Engineer: The target is the lysozyme inhibitor LprI N-terminal domain-containing protein from Enhygromyxa salina.

Target sequence: MLPALWVVWMVHNPPDIPITLPDSDAHLCDEGDERACARRRESCERAAEYGPDVFDKDTRLQLRERTRAPNLPAGAPDWEALRGYLDDYLHSWSELRMRACTERRTELERCLDRRVRTLSRSLEAWSDGDLGWATTPLDELVPAATHCVDRQTP

Starting binder: MKLLPKNPELLREIIEIIEKELGIKLDDSVVDEILSILEELDEEVADFEEEVEYDGEIREIDILVYDNGKRLTFQVILNGKSLVITKEA

Predicted starting complex, target first:
Amino acid sequence: MLPALWVVWMVHNPPDIPITLPDSDAHLCDEGDERACARRRESCERAAEYGPDVFDKDTRLQLRERTRAPNLPAGAPDWEALRGYLDDYLHSWSELRMRACTERRTELERCLDRRVRTLSRSLEAWSDGDLGWATTPLDELVPAATHCVDRQTP
Amino acid sequence: MKLLPKNPELLREIIEIIEKELGIKLDDSVVDEILSILEELDEEVADFEEEVEYDGEIREIDILVYDNGKRLTFQVILNGKSLVITKEA
């Protein structure tokens, strides 16, 4: 009953952000456990890879075709401008996400994860024909990841 | 100064556009939460996820707000549809 409903939910709603486990490897690493340090670094690296993965090969192909559509608004970015902005954003995102994981800044991680989830859903809509990317400045739709750094932490 | 805290009527106008264009009804509790979050944040960017009823099912709506005091942009995502609302001072 509960397991079957959970499985159906997970198939339709897969997690798109890594599950964060209790951070015992961070504690062990602080005590000098080199294997715990290595496992923690690897976990942080995996977390930082989720961002760029939302802008995968299929998404790039679909968006490139959308930038070639007829009758786009006059101010719409071309493919190189759109791709360049997203690549630069995701590179910055990954660096910040790695740093947030390494420094154990949980609220920064949460902010960054929400932003890339929103981007992933925007990319799906744009790939399906939504023109938000063409009619609105990209820095308003996909604000710099550094905005997550400026938030106050308790 | 951000546009939205100075103009609470503007939030109501934007909510009406969202409800009309996406065919949903946002509960007053959702609207109050959005306003509360935006009043407490003194930053250019805020984002939230909310649950709404759409076509008899609970769906997740994503909202990203950009407010630099001169331009206010709402990006709202539901069911693979994106709605962008922009207001200027």

All structures and effects here are computed predictions for the interface, not measurements.

Round 1 makes E43Y+Y66W+R71S in the binder. What happens?

Analyst: The predicted effect is strongly negative. Originally, binder loop residue Glu43 forms a salt bridge with target Arg151, while the binder's Tyr66 and Arg71 lie against target Glu140, Arg71 pairing with its charge. The variant has no reliable placement, so its contacts are unknown, but removing both charge pairs is a plausible cause.

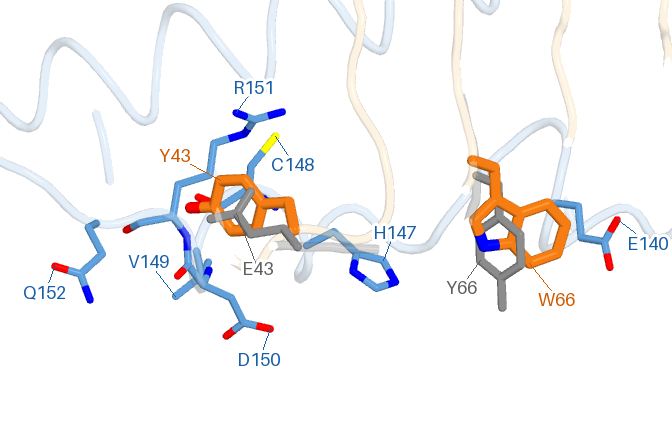
E43Y+Y66W overlaid on the earlier pose near target Glu140 and Arg151, with old side chains gray, new ones orange and target residues blue. The close-ups each come from a single predicted structure, whose polar contacts are dashed; the discussion ignores those that don't recur across predictions.

Engineer: Round 2 tries L41W+E43Y+V45M.

Analyst: Computed binding goes down sharply. On the binder's first strand, Val45 touches target Arg115, Pro143 and His147; methionine misses the proline. Binder Tyr43 keeps the hydrogen bond to target Arg151's backbone but cannot form the salt bridge, and Trp41, in the binder's second helix, finds no lasting partner. Either loss could matter.

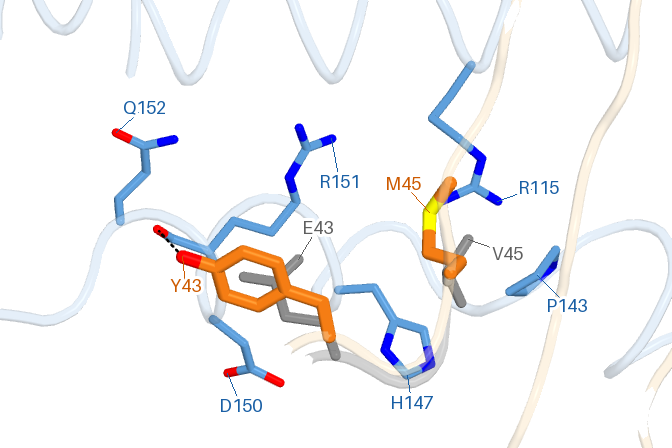
V45M+E43Y beside target Arg115, Pro143, His147 and Arg151.

Engineer: What about E44N+E49T+R71Q+S82N in round 3?

Analyst: It is predicted to be very damaging. Binder Glu49 and Arg71 give up their salt bridges to target Arg117 and Glu140, and binder Asn44 only grazes target His147. Binder Asn82 gains a hydrogen bond to target Ser122 as the binder moves, apparently too little compensation.

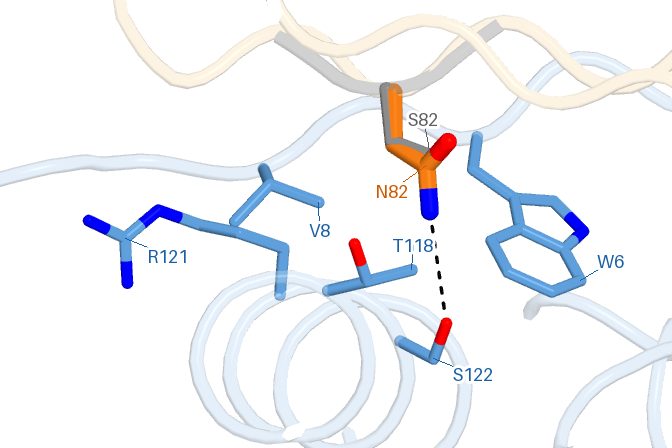
S82N near target Arg121 and Ser122, with the old binder overlaid on the new pose.

Engineer: Round 4 is L41S+L64E+Q75H+I77L.

Analyst: Computed binding drops steeply, and no dependable pose emerges. Leu64, on the binder's second strand, normally rests on target Thr118 and Pro143, while Gln75, on its third, hydrogen-bonds to target Ser122 and the Leu141 backbone. Burying a charge or disturbing those bonds could be responsible.

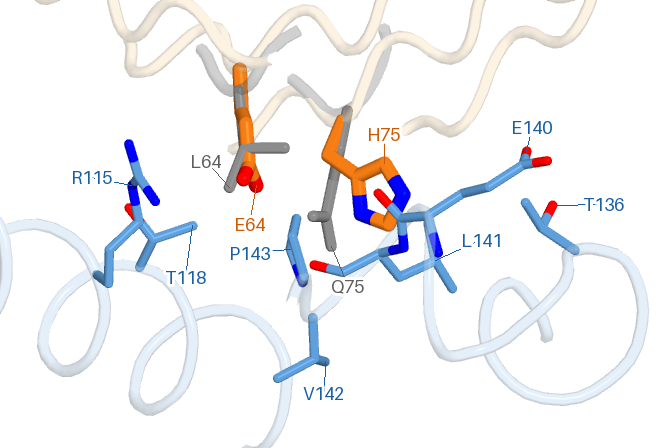
Q75H+L64E overlaid on the earlier pose near target Thr118, Leu141 and Pro143.

Engineer: And round 5, L41M+E43R+R71E?

Analyst: The predicted effect is heavily negative, with the binder's placement uncertain. Two edits reverse charges that paired with target Arg151 and Glu140, so attraction probably turns into repulsion.

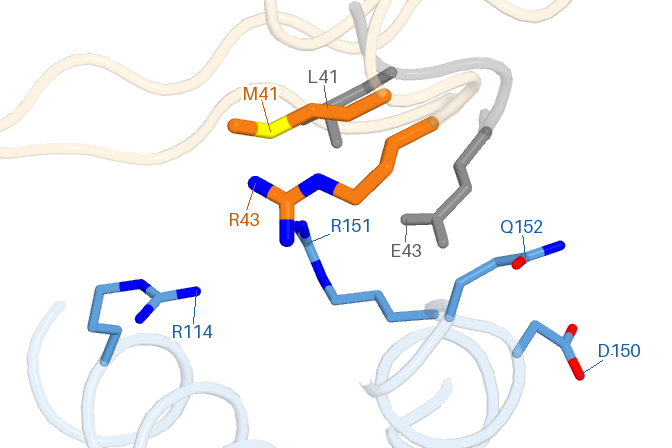
E43R+L41M overlaid on the earlier pose near target Asp150 and Arg151.

Engineer: Round 6 brings V45A+D47E+E49D+V84T.

Analyst: These are predicted to be highly damaging together. On the binder's first strand, Asp47 forms salt bridges with target Arg114, Arg115 and Arg151; the longer glutamate trades them for hydrogen bonds to target Thr118 and the Arg115 backbone. Binder Ala45 no longer reaches target His147, and binder Thr84 loses target Leu141. Several modest changes may add up.

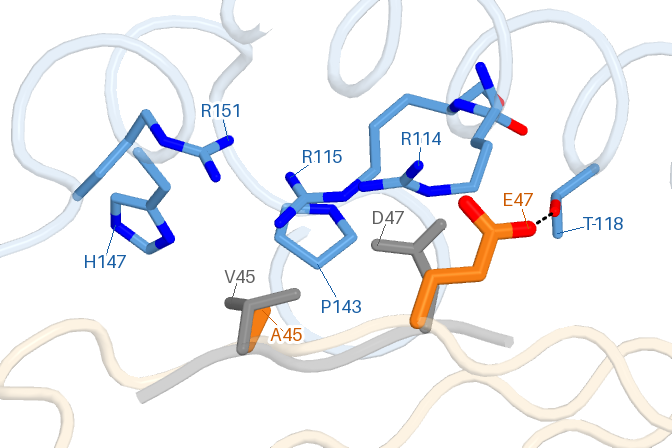
D47E+V45A with target Arg114, Arg115, Thr118 and His147.

Engineer: How does round 7, E43D+D62E+I77R, fare?

Analyst: Computed binding goes down. The binder's shorter Asp43 leaves target Arg151 for a hydrogen bond to His147. Binder Glu62 bridges to target Arg117 as well as Arg121, but binder Glu60 loses its Arg121 bridge. Binder Arg77 hydrogen-bonds to target Ser122, yet puts a positive charge against Arg121, which may be unfavorable.

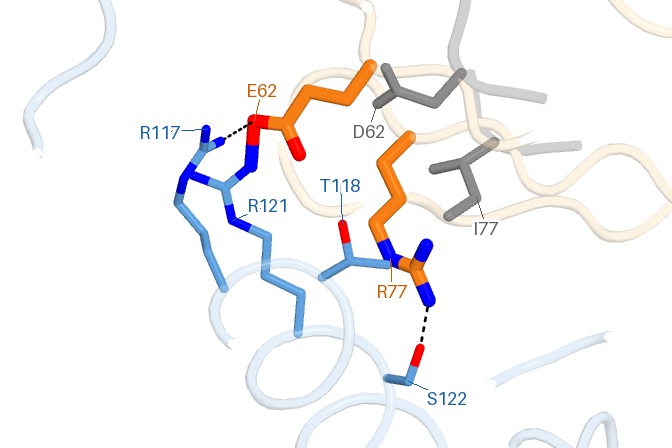
I77R+D62E beside target Arg117, Arg121 and Ser122.

Engineer: Round 8 makes D47E+D62S+Y66V+I77F.

Analyst: The predicted effect is positive, and this replaces the start as the working design. Binder Phe77 covers target Thr118 in addition to the Arg121 and Ser122 that isoleucine touched. Binder Val66 keeps target Glu140 and adds Pro143, while binder Asn68 gains a hydrogen bond to Glu140. Binder Ser62 holds target Arg121 by a hydrogen bond instead of a salt bridge, and binder Glu47 bridges only to target Arg115. Broader packing may outweigh the lost charge pairs, though no edit is isolated.

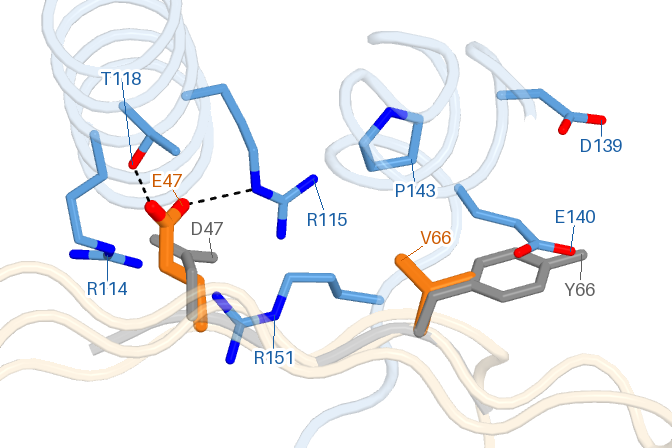
D47E+Y66V with target Arg115, Thr118, Glu140 and Pro143.

Engineer: What does E40Y+E43Q+L64M do in round 9?

Analyst: It is predicted to be tolerated, with essentially no change, so the working design stays. Binder Met64 keeps leucine's hydrophobic contact with target Thr118 and Pro143, though not Arg115. Binder Gln43 lies against target Arg151 as glutamate did, and binder position 40 remains out of contact.

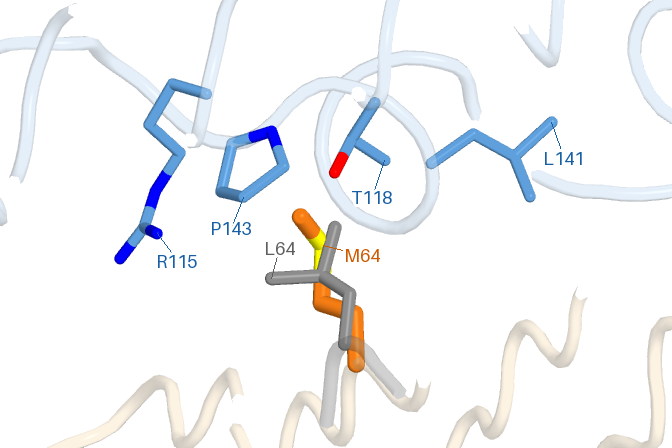
L64M among target Arg115, Thr118 and Pro143.

Engineer: Round 10 tries E43D+E49D+R71F.

Analyst: Computed binding falls a long way. Binder Asp49, perhaps too short, loses the salt bridge to target Arg117. Binder Phe71 still touches target Glu140 but cannot pair with its charge, and binder Asn68's bond there disappears too. Binder Asp43 moves from target Arg151 to His147.

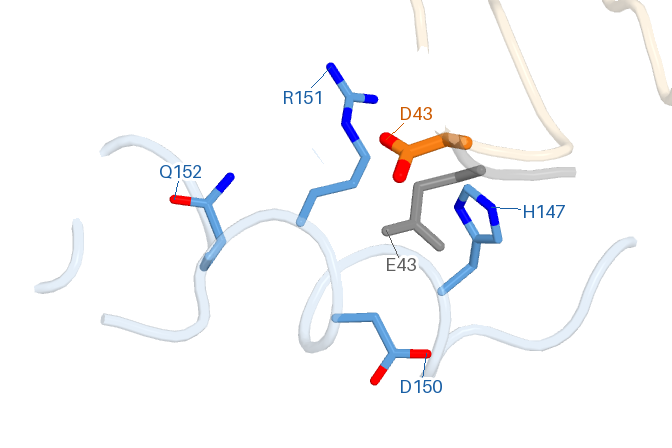
E43D near target His147 and Arg151.

Engineer: Round 11 is L3I+I17E+V84L.

Analyst: This is predicted to be advantageous, and all three edits join the working design. The contacts don't explain it well. Binder positions 3 and 17 have no stable target contact, and on the fourth strand, valine's packing against target Leu141 becomes leucine's light brush with Gly132, Thr135, Thr136 and Leu141. Binder Glu49 gains contact with target Arg114, while binder Thr73 loses its hydrogen bond to target Glu140.

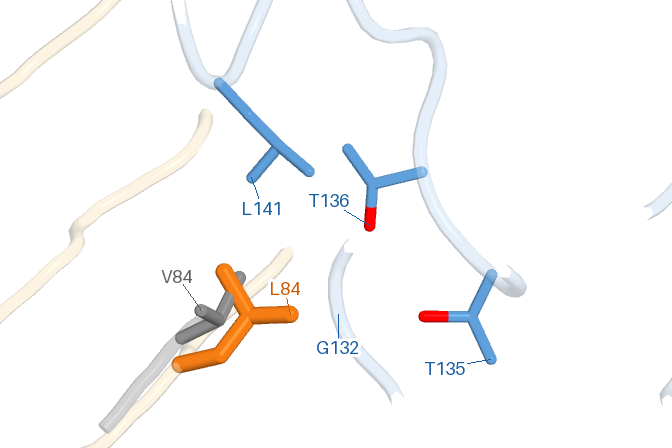
V84L beside target Gly132, Thr135, Thr136 and Leu141.

Engineer: And E16K+E39V+E47D in round 12?

Analyst: Computed binding goes up, and the working design takes all three. Restoring binder Asp47 sacrifices a hydrogen bond to target Thr118 but pairs the acid with both Arg114 and Arg115. That is a plausible reason, although the binder's helix edits at 16 and 39, which make no lasting target contact, may contribute.

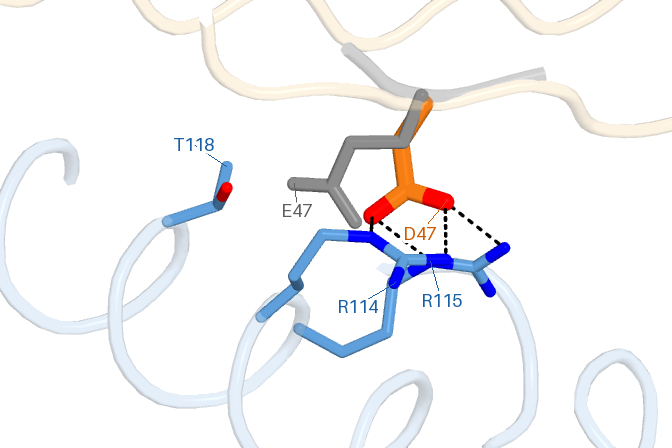
E47D with target Arg114, Arg115 and Thr118.

Engineer: Round 13 brings S62M+R71L+L84F.

Analyst: The predicted effect is strongly negative. Binder Ser62 by now hydrogen-bonds to target Thr118 and Arg121, where methionine can only pack. Binder Leu71 keeps touching target Pro137 and Glu140 but loses the salt bridge, and binder Glu49 and Glu60 lose theirs to target Arg121. Binder Phe84 settles against target Gly132 and Leu141, but added packing seems a poor substitute for these polar links.

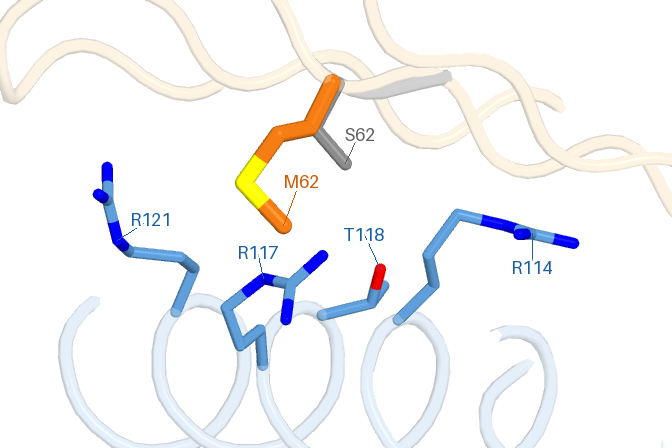
S62M beside target Arg117, Thr118 and Arg121.

Engineer: What comes of round 14, L41T+E51W+F77D?

Analyst: Computed binding goes far down. Binder Asp77 forms a salt bridge with target Arg121 and a hydrogen bond to Thr118, but the ring's broad packing is gone. The binder repositions, and its Glu49 loses target Arg121. Neither binder Thr41 nor Trp51 holds a contact. An extra charge pair apparently does not guarantee a gain.

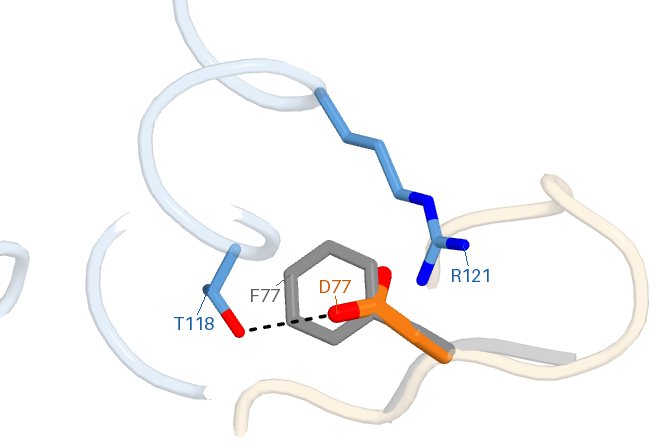
F77D near target Thr118 and Arg121, with the old binder overlaid on the new pose.

Engineer: Round 15 makes E43H+L64K+R71Q+F77W.

Analyst: The set is predicted to be severely damaging, leaving no trustworthy pose. Binder Lys64 puts a charge where leucine met target Thr118 and Pro143, and binder Gln71 cannot form the salt bridge to target Glu140. Both are suspects, so histidine and tryptophan cannot be judged separately.

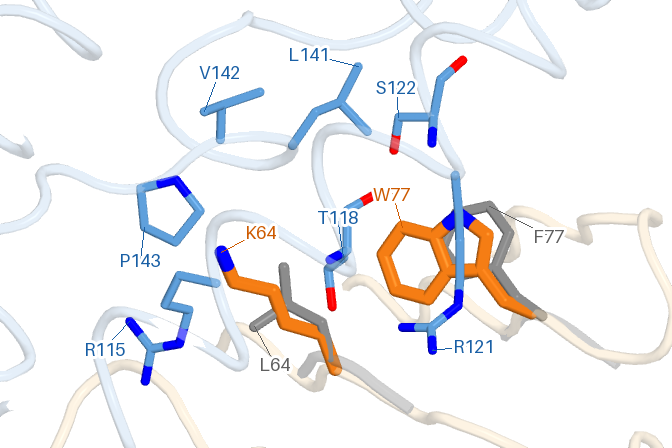
F77W+L64K overlaid on the earlier pose near target Thr118, Arg121 and Pro143.

Engineer: Round 16 tries D42I+V45M+S62H+Q75K.

Analyst: Computed binding drops sharply, and the binder cannot be placed with confidence. Its Asp42 had no stable contact, but its Val45 sat on target Pro143 and His147, and its Ser62 and Gln75 supplied hydrogen bonds around target Thr118, Arg121 and Ser122. Extra bulk and a positive charge near that arginine may disrupt the fit.

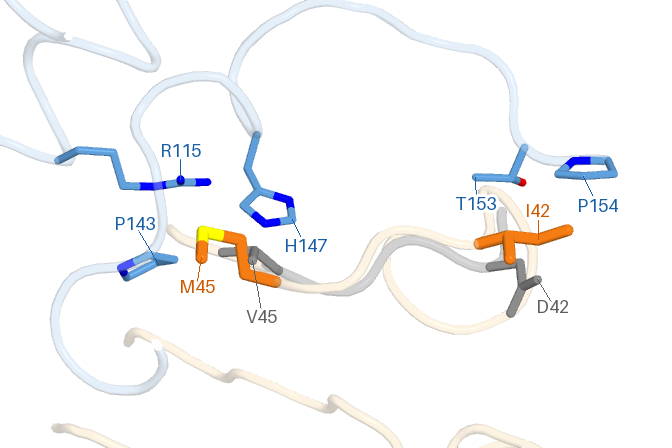
V45M+D42I overlaid on the earlier pose near target Pro143, His147 and Thr153.

Engineer: Which design comes out best overall?

Analyst: The working design from round 12, with predicted binding far above the start. It carries L3I+E16K+I17E+E39V+D62S+Y66V+I77F+V84L, with position 47 back to aspartate.

Final binder: MKILPKNPELLREIIKEIEKELGIKLDDSVVDEILSILVELDEEVADFEEEVEYDGEIREISILVVDNGKRLTFQVFLNGKSLLITKEA

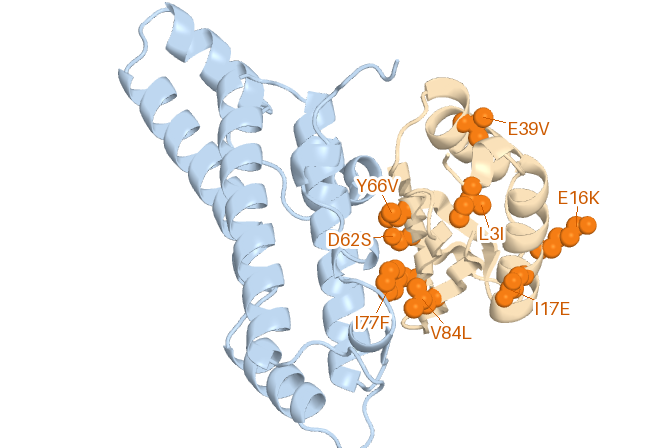
The whole final complex, target pale blue and binder pale orange, with side chains that differ from the start as orange spheres.

Engineer: What does this target want from a binder?

Analyst: The predictions favor acids facing its helical arginines: binder Asp47 for target Arg114 and Arg115, binder Glu49 for target Arg117 and Arg121, and binder Glu60 for Arg121 too. Target Glu140 suits the binder's positive Arg71, supported by Asn68.

They also favor the binder's aliphatic Val45, Leu64 and Val66 around target Pro143, and its aromatic Phe77 across target Thr118, Arg121 and Ser122. Neutral polar side chains, binder Ser62 and Gln75, provide the neighboring hydrogen bonds.

Because edits come in groups, single-position lessons are inferences. Still, the predictions argue against replacing binder Arg71, Gln75 or Val45, shortening Glu49, or putting a charge at position 64: every variant that does so has far lower computed binding.